User: The target is a bacterial plasmid stabilization protein: MSVRYTPRARRHLDGIAAFISAHNEEAARRVGVRIRETIELLAEFPRMGHKGTVSHTLEMVVPGLPFIVVYRVDSNGGQENLIVLGIYHCAQLRPAKSQ

The starting antibody Fv, numbered sequentially along each chain: VH: EVQLVQSGPELKKPGASVKVSCKASGYTFTDAIMNWVRQAPGQGLEWMGWIYPGNGESTYADDFKGRFVFSLDTSVSTAYLQISSLKAEDTAVYYCERLKLTSNWGQGTLVTVSS VL: DIQVTQSPSSLSASVGDRVTITCITSTDVLGLLNWYQQKPGKVPKLLISGVTKLQPGVPSRFSGSGSGTDFTLTISSLQPEDVATYYCLQAFSIPVTFGQGTKVEIK

Predicted starting complex, target first:
Amino acid sequence: MSVRYTPRARRHLDGIAAFISAHNEEAARRVGVRIRETIELLAEFPRMGHKGTVSHTLEMVVPGLPFIVVYRVDSNGGQENLIVLGIYHCAQLRPAKSQ
Amino acid sequence: EVQLVQSGPELKKPGASVKVSCKASGYTFTDAIMNWVRQAPGQGLEWMGWIYPGNGESTYADDFKGRFVFSLDTSVSTAYLQISSLKAEDTAVYYCERLKLTSNWGQGTLVTVSS
Amino acid sequence: DIQVTQSPSSLSASVGDRVTITCITSTDVLGLLNWYQQKPGKVPKLLISGVTKLQPGVPSRFSGSGSGTDFTLTISSLQPEDVATYYCLQAFSIPVTFGQGTKVEIK
Repeated sequence: MSVRYTPRARRHLDGIAAFISAHNEEAARRVGVRIRETIELLAEFPRMGHKGTVSHTLEMVVPGLPFIVVYRVDSNGGQENLIVLGIYHCAQLRPAKSQ
Repeated sequence: EVQLVQSGPELKKPGASVKVSCKASGYTFTDAIMNWVRQAPGQGLEWMGWIYPGNGESTYADDFKGRFVFSLDTSVSTAYLQISSLKAEDTAVYYCERLKLTSNWGQGTLVTVSS
Repeated sequence: DIQVTQSPSSLSASVGDRVTITCITSTDVLGLLNWYQQKPGKVPKLLISGVTKLQPGVPSRFSGSGSGTDFTLTISSLQPEDVATYYCLQAFSIPVTFGQGTKVEIK
């Protein structure tokens, strides 16, 4: 199925790339590849992710990395599309601790 | 020359708020991440989080979620750290760090919280 | 959270000595490890990024090595101006974590 990214998901990818490449450019390239490979796998097997906290979303942890892909599958005229809604660091999805 | 100039020292009482500024010059403000780092007196460095002026988004370490807020004014190339409900344990020097291939640090802002 | 342990916590050495500081992370950090120097009364300074990449203006007596979870900062011939606290930092996982620091002094 085809893969589409929301503007938010694009901004998330840009931020991840900026942060990692500020420390190690080679590592940034490798992380980018791993994220894209995970999304390609989800396009083939969209039910691999688990139910997200938002209705009609799915979540998948990028293997070996602390990132979560949040996505949905849209049907349009019998064609399914994988819509990437965001890519988050796992810590960004944890609620604030009471302090 | 890249420079980060922070606002001056602050003396506050518990429960007050403070806003530390970090004015950047000598580079395109939207091209590099801005880290915030804390150092309590006589202690080591503690990463608080970062903000990316290129997309306006912030990420916080768990211990800094809530009372600590990063913000930007891109029109004056300035990053801000706001701390609300100040506690004595917030007494520290607060640094901004610009990071892209190389690193530049602000001079630090001492925030003292005492009754 | 990724634990970052430096050793030793302090050391004292003579001018000209080879100094080695070790940084061990609780998990593989995929080469996202930096070294910082903070001289007394000064702001921190990045010495080495990405394990091995020496920053502009940093003397060649500084070098970094390691992989996986085990990393080393080496000063090949200690100089008086190298008196400082040295920190490693992992940037693989949030929270980004500094080691506790290694204070280097001259005998």

Expert: All structures and binding effects here are computed, and none has been tested experimentally.

User: The first step is heavy Asn55Tyr, in CDR-H2. The asparagine packs against target Arg11 and hydrogen-bonds to its backbone. What happens?

Expert: Predicted binding is reduced, and the starting design remains the reference. The variant has no reliable pose, so losing that hydrogen bond is only a possible cause.

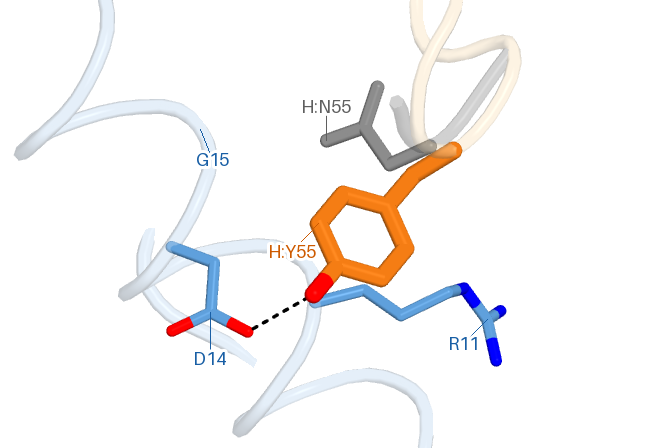
Heavy Asn55Tyr near target Arg11, Asp14 and Gly15, with the old side chain gray, the new one orange and target residues blue. Only one of the repeated predictions is pictured each time, with dashes for its possible hydrogen bonds; the text counts only contacts that most of the models share.

User: What about light Ile94Phe? This CDR-L3 isoleucine rests on target His89 and Ala91, and its backbone hydrogen-bonds to His89.

Expert: Predicted binding is improved, making this the reference. Phenylalanine keeps the His89 contacts and trades Ala91 for target Phe19, so added aromatic packing probably explains the gain.

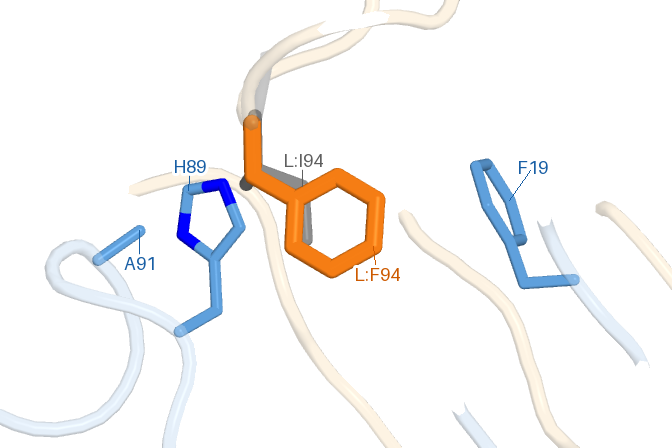
Light Ile94Phe with target Phe19, His89 and Ala91.

User: Next is heavy Thr59Ser/heavy Lys100Arg/light Phe92Val. The threonine hydrogen-bonds to target Gln92, the lysine grazes target Ala22, and the phenylalanine lies against target Leu65 and Pro66.

Expert: The combination is predicted to diminish binding sharply, and no dependable pose emerges. Valine may be too short to cover that hydrophobic loop, but the edits cannot be judged separately.

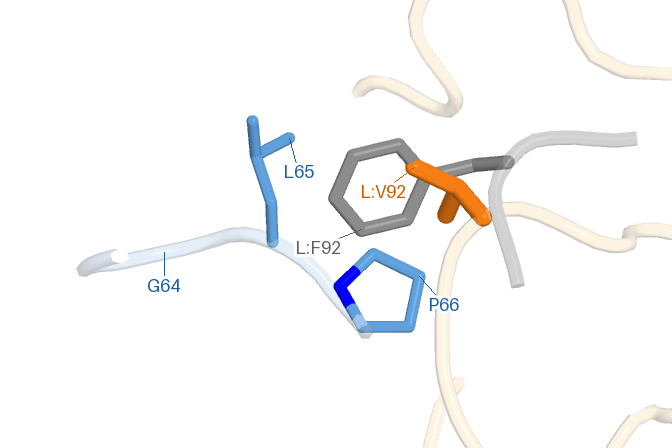
Light Phe92Val beside target Gly64, Leu65 and Pro66.

User: And light Asn34Asp, in CDR-L1, where the asparagine only brushes target His23?

Expert: This is predicted to boost binding and becomes the reference. Aspartate hydrogen-bonds to His23, probably because a carboxylate is a stronger acceptor than the similarly sized amide.

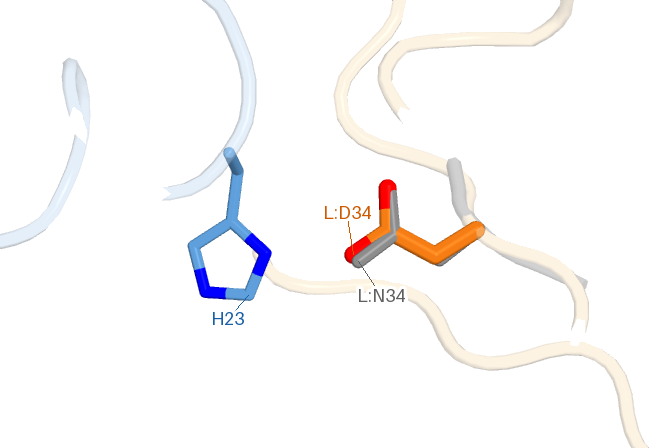
Light Asn34Asp facing target His23.

User: Heavy Tyr52, in CDR-H2, covers target Gly15 and Ala18. What does heavy Tyr52Glu do?

Expert: Predicted binding is greatly reduced, with the pose left uncertain. Those small helix residues offer a flat, nonpolar patch that likely suits a ring better than a charge.

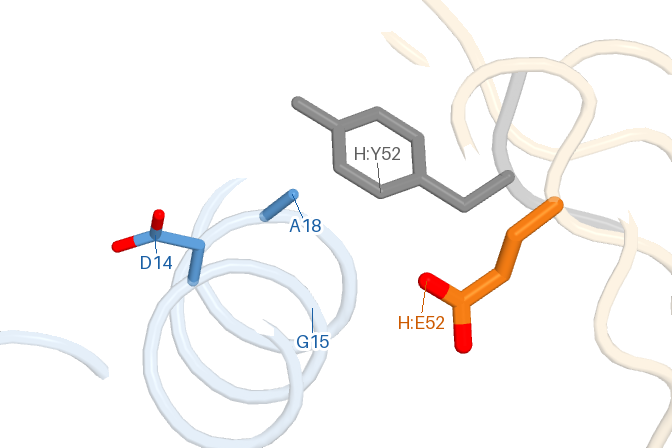
Heavy Tyr52Glu near target Asp14, Gly15 and Ala18.

User: How about heavy Tyr52Leu/heavy Asn55Tyr/heavy Leu101Gly? The first two start with the contacts already described. The leucine, in CDR-H3, touches target Glu25 and shares a backbone hydrogen bond with target Ala22.

Expert: Predicted binding is reduced. Heavy Gly101 keeps the backbone bond and heavy Tyr55 meets target Asp14, but heavy Leu52 hardly reaches the helix. Heavy Trp50 loses target Gly15, and heavy Glu57 loses its salt bridge to target Arg11, suggesting a looser CDR-H2.

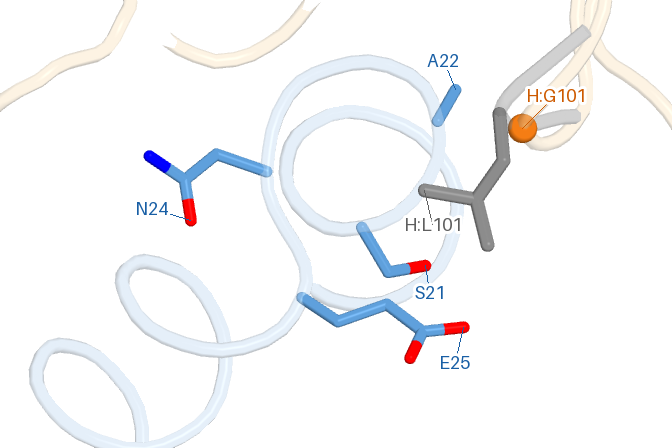
Heavy Leu101Gly beside target Ser21, Ala22, Asn24 and Glu25.

User: Then comes light Leu32Arg/light Gly50Asp/light Phe94Ile. The leucine packs on target Ile20 and Ala27, the glycine skims target His23 and Asn24, and the phenylalanine contacts target Phe19 and His89.

Expert: Predicted binding is heavily reduced, and the model settles on no clear pose. The step undoes an earlier gain and puts a charge against nonpolar residues, though each edit's share is unknown.

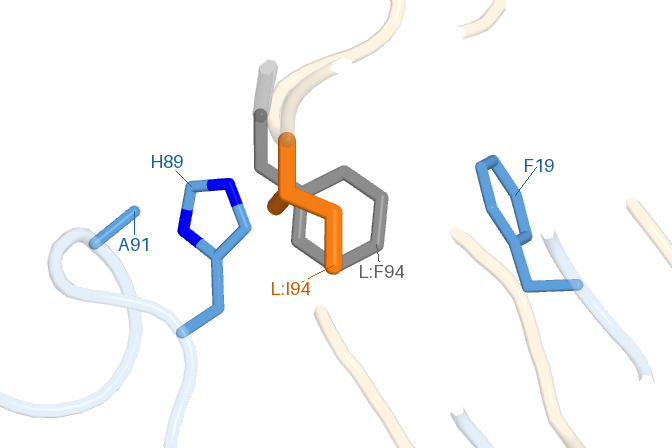
Light Phe94Ile, laid onto the earlier design's pose, with target Phe19, His89 and Ala91.

User: What of heavy Leu99Thr? This CDR-H3 leucine sits against target Ala22 and His23.

Expert: It is predicted to diminish binding substantially. Threonine reaches only Ala22. Light Leu32 picks up target His23 and Asn24, but heavy Ile33 and Leu101 lose their hold on Ala22, and heavy Trp50 leaves target Gly15. The longer hydrophobic side chain apparently helps seat its neighbors.

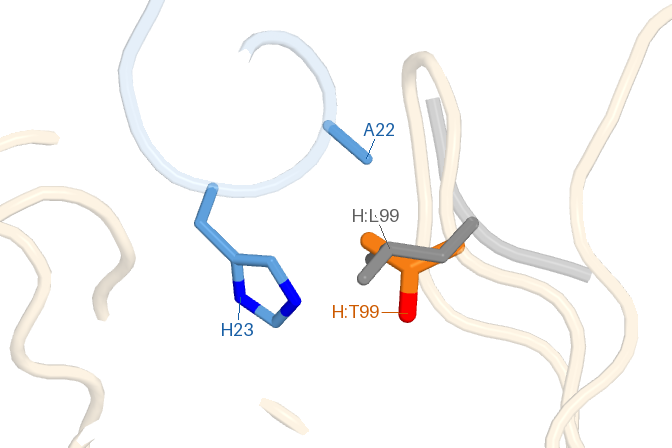
Heavy Leu99Thr against target Ala22 and His23.

User: Consider light Leu32Val/light Phe92Tyr/light Phe94Met. The original residues cover target Ile20 and Ala27, Leu65 and Pro66, and Phe19 and His89, respectively.

Expert: Predicted binding is strongly reduced. Tyrosine and methionine keep the old contacts, tyrosine adds a hydrogen bond to target Gly64's backbone, and light Asp1 gains a salt bridge to target Arg94. Valine, however, leaves Ile20 and Ala27 for target His23. That lost packing may matter, but the contacts explain the drop poorly.

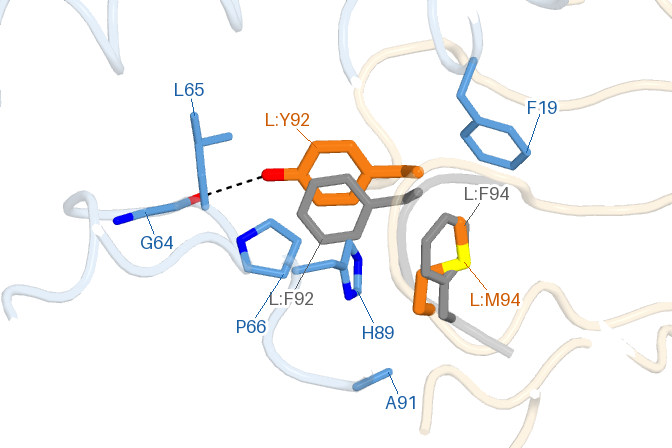
Light Phe94Met/light Phe92Tyr with target Phe19, Gly64, Leu65, Pro66, His89 and Ala91.

User: And heavy Tyr52Lys, again replacing the ring over target Gly15 and Ala18?

Expert: Predicted binding is greatly reduced, with no trustworthy pose. Both charges fare badly here, which points to loss of the ring as the shared problem.

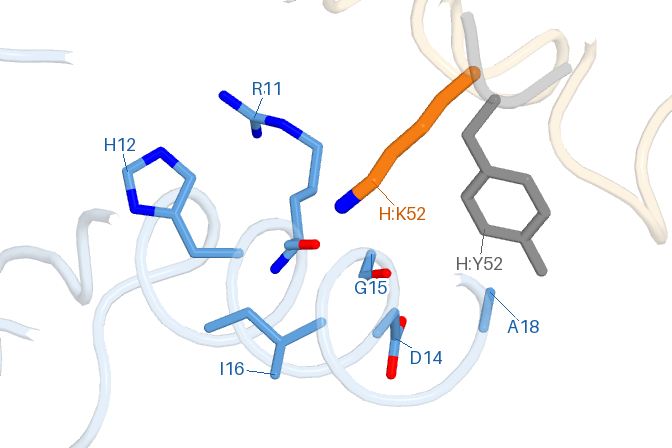
Heavy Tyr52Lys, laid onto the earlier design's pose, near target Asp14, Gly15 and Ala18.

User: Light Gly50, in CDR-L2, makes only glancing contact with target His23 and Asn24. How does light Gly50Phe fare?

Expert: It is predicted to diminish binding severely. No convincing pose appears, perhaps because the gap is too narrow for a ring.

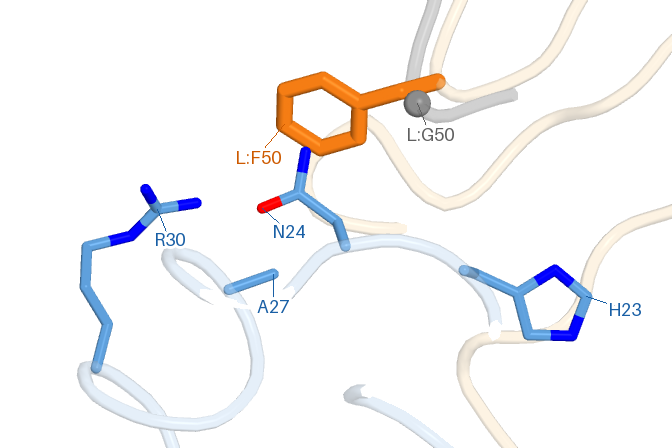
Light Gly50Phe near target His23, Asn24, Ala27 and Arg30.

User: What about heavy Trp50Phe, where the tryptophan spans target Gly15 and Phe19?

Expert: Predicted binding is essentially unchanged, so tryptophan stays. The smaller ring gives up Gly15 but holds Phe19, which seems the more important partner.

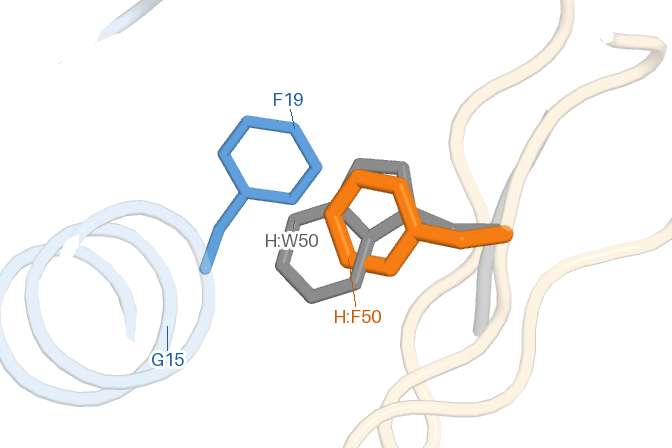
Heavy Trp50Phe with target Gly15 and Phe19.

User: Heavy Glu57 forms a salt bridge with target Arg11. Does heavy Glu57Ser make a difference?

Expert: Predicted binding is about the same, and the reference stands. Serine only grazes target Arg11 and Gly15, and heavy Tyr52 slips off Gly15. The bridge seems to contribute little, perhaps because water competes for both charges.

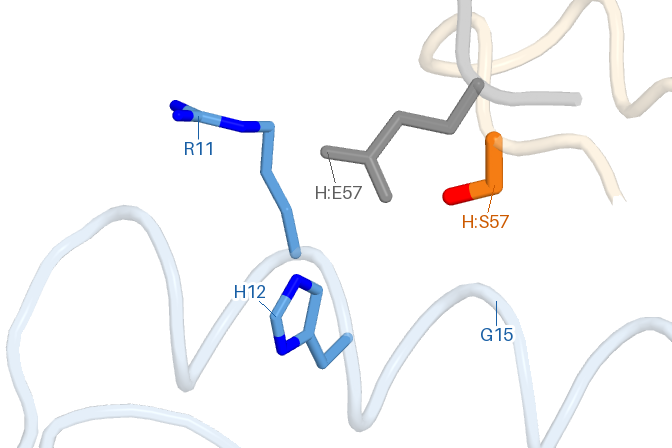
Heavy Glu57Ser near target Arg11, His12 and Gly15.

User: Next is heavy Asn55Tyr/heavy Leu101Gly/light Gly50Ala. The asparagine holds target Arg11, the leucine contacts target Ala22 and Glu25, and the glycine skims target His23 and Asn24.

Expert: Predicted binding is improved, and all three edits enter the reference. Tyrosine packs on target Arg11 and Asp14 and hydrogen-bonds to Asp14, while glycine preserves the backbone bond to Ala22. Alanine and light Leu32 both settle against Asn24, so a methyl apparently fits where a ring may not. The tyrosine edit alone is unfavorable in the starting design, so its effect may depend on its surroundings, and no single edit can be credited.

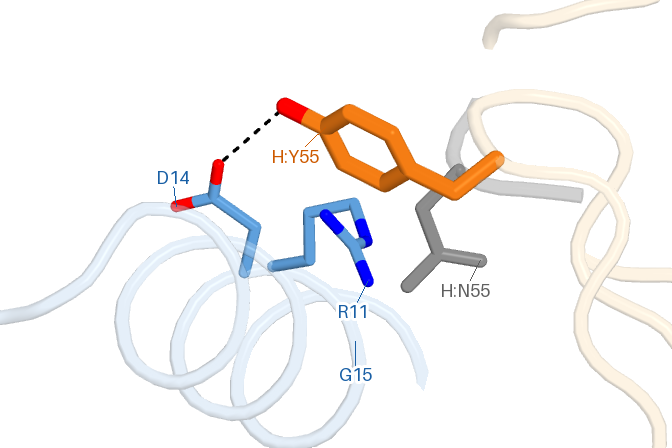
Heavy Asn55Tyr in this combination, with target Arg11, Asp14 and Gly15.

User: What does heavy Tyr52Met do to the tyrosine's packing over target Gly15 and Ala18?

Expert: Predicted binding is greatly reduced. Methionine retains only Ala18, and heavy Gly101 loses its backbone bond to target Ala22. Hydrophobicity alone appears insufficient here.

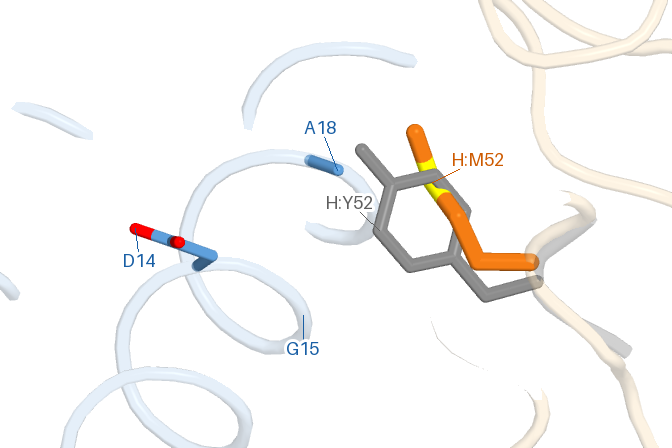
Heavy Tyr52Met near target Asp14, Gly15 and Ala18.

User: And heavy Tyr52Met/heavy Glu57Asp/light Leu89Ile? The tyrosine covers the same patch, the glutamate now only brushes target Arg11 and His12, and the leucine grazes target His23.

Expert: This is predicted to diminish binding sharply. Methionine touches target Asp14, Gly15 and Ala18, aspartate forms a salt bridge with Arg11, and isoleucine has no lasting target contact. These contacts hardly explain the drop, but methionine's result alone makes the missing ring the likeliest cause.

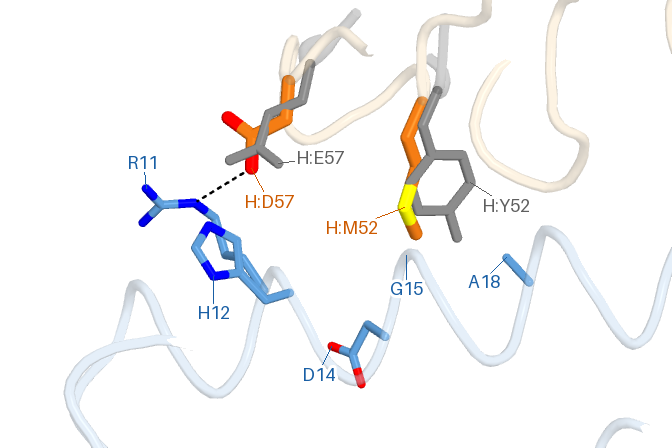
Heavy Tyr52Met/heavy Glu57Asp with target Arg11, His12, Asp14, Gly15 and Ala18.

User: What about heavy Gly54Lys/heavy Thr102Val/light Leu30Ile? Neither heavy residue touches the target steadily, and the leucine loosely meets target Asn24, Ala27, Arg30, Arg34 and Leu65.

Expert: Predicted binding is improved, giving a new reference. Lysine forms a salt bridge with target Asp14, and the isoleucine's backbone hydrogen-bonds to Arg30. Valine makes no steady contact, and light Leu32 loses Asn24. The new polar contacts plausibly help, though neither is tested alone.

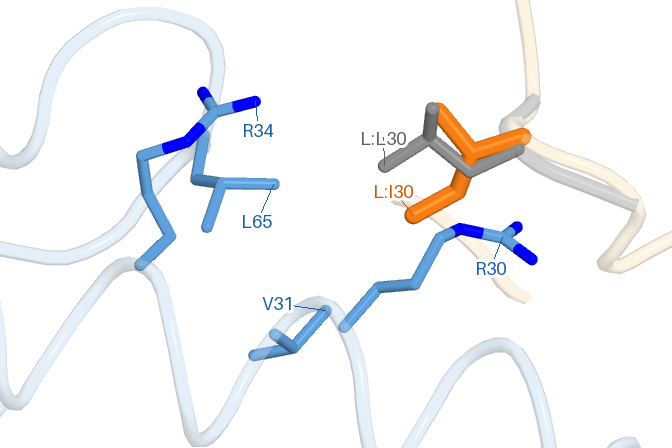
Light Leu30Ile near target Arg30, Val31, Arg34 and Leu65.

User: Which design is best overall?

Expert: The latest reference, whose predicted binding is greatly improved over the start, with a confidently modeled interface. It carries heavy Gly54Lys/Asn55Tyr/Leu101Gly/Thr102Val and light Leu30Ile/Asn34Asp/Gly50Ala/Ile94Phe.

Its sequence is: VH: EVQLVQSGPELKKPGASVKVSCKASGYTFTDAIMNWVRQAPGQGLEWMGWIYPKYGESTYADDFKGRFVFSLDTSVSTAYLQISSLKAEDTAVYYCERLKGVSNWGQGTLVTVSS VL: DIQVTQSPSSLSASVGDRVTITCITSTDVIGLLDWYQQKPGKVPKLLISAVTKLQPGVPSRFSGSGSGTDFTLTISSLQPEDVATYYCLQAFSFPVTFGQGTKVEIK

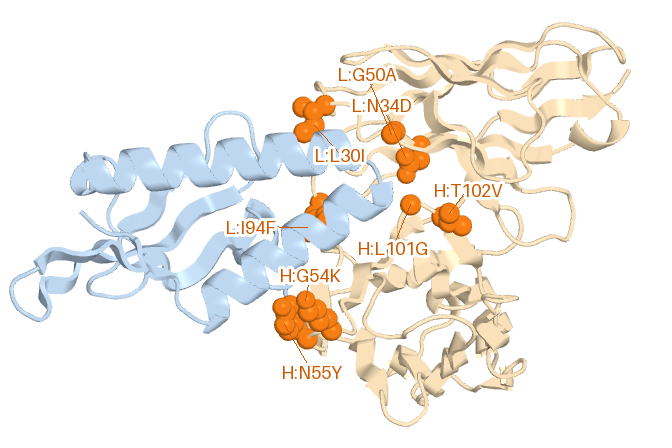
The final complex, target pale blue and binder pale orange, with side chains that differ from the start as orange spheres.

User: So what does this target want from a binder?

Expert: The predictions favor close packing along the target helix around Phe19. That means tyrosine at heavy 52 over target Gly15 and Ala18, tryptophan or phenylalanine at heavy 50 against Phe19, and phenylalanine at light 94 between target Phe19 and His89. Leucine suits heavy 99 beside target Ala22 and His23, with aspartate at light 34 hydrogen-bonding to that histidine.

Combined edits give weaker support for leucine at light 32, a ring at light 92 over target Leu65 and Pro66, and heavy Lys54 and Tyr55 around target Asp14. Heavy Glu57's salt bridge appears dispensable.

The predictions argue against charged or aliphatic replacements at heavy 52, a shorter polar residue at heavy 99, and bulk at light 50. Extra polar contacts are not predicted to rescue the designs that give up key packing residues.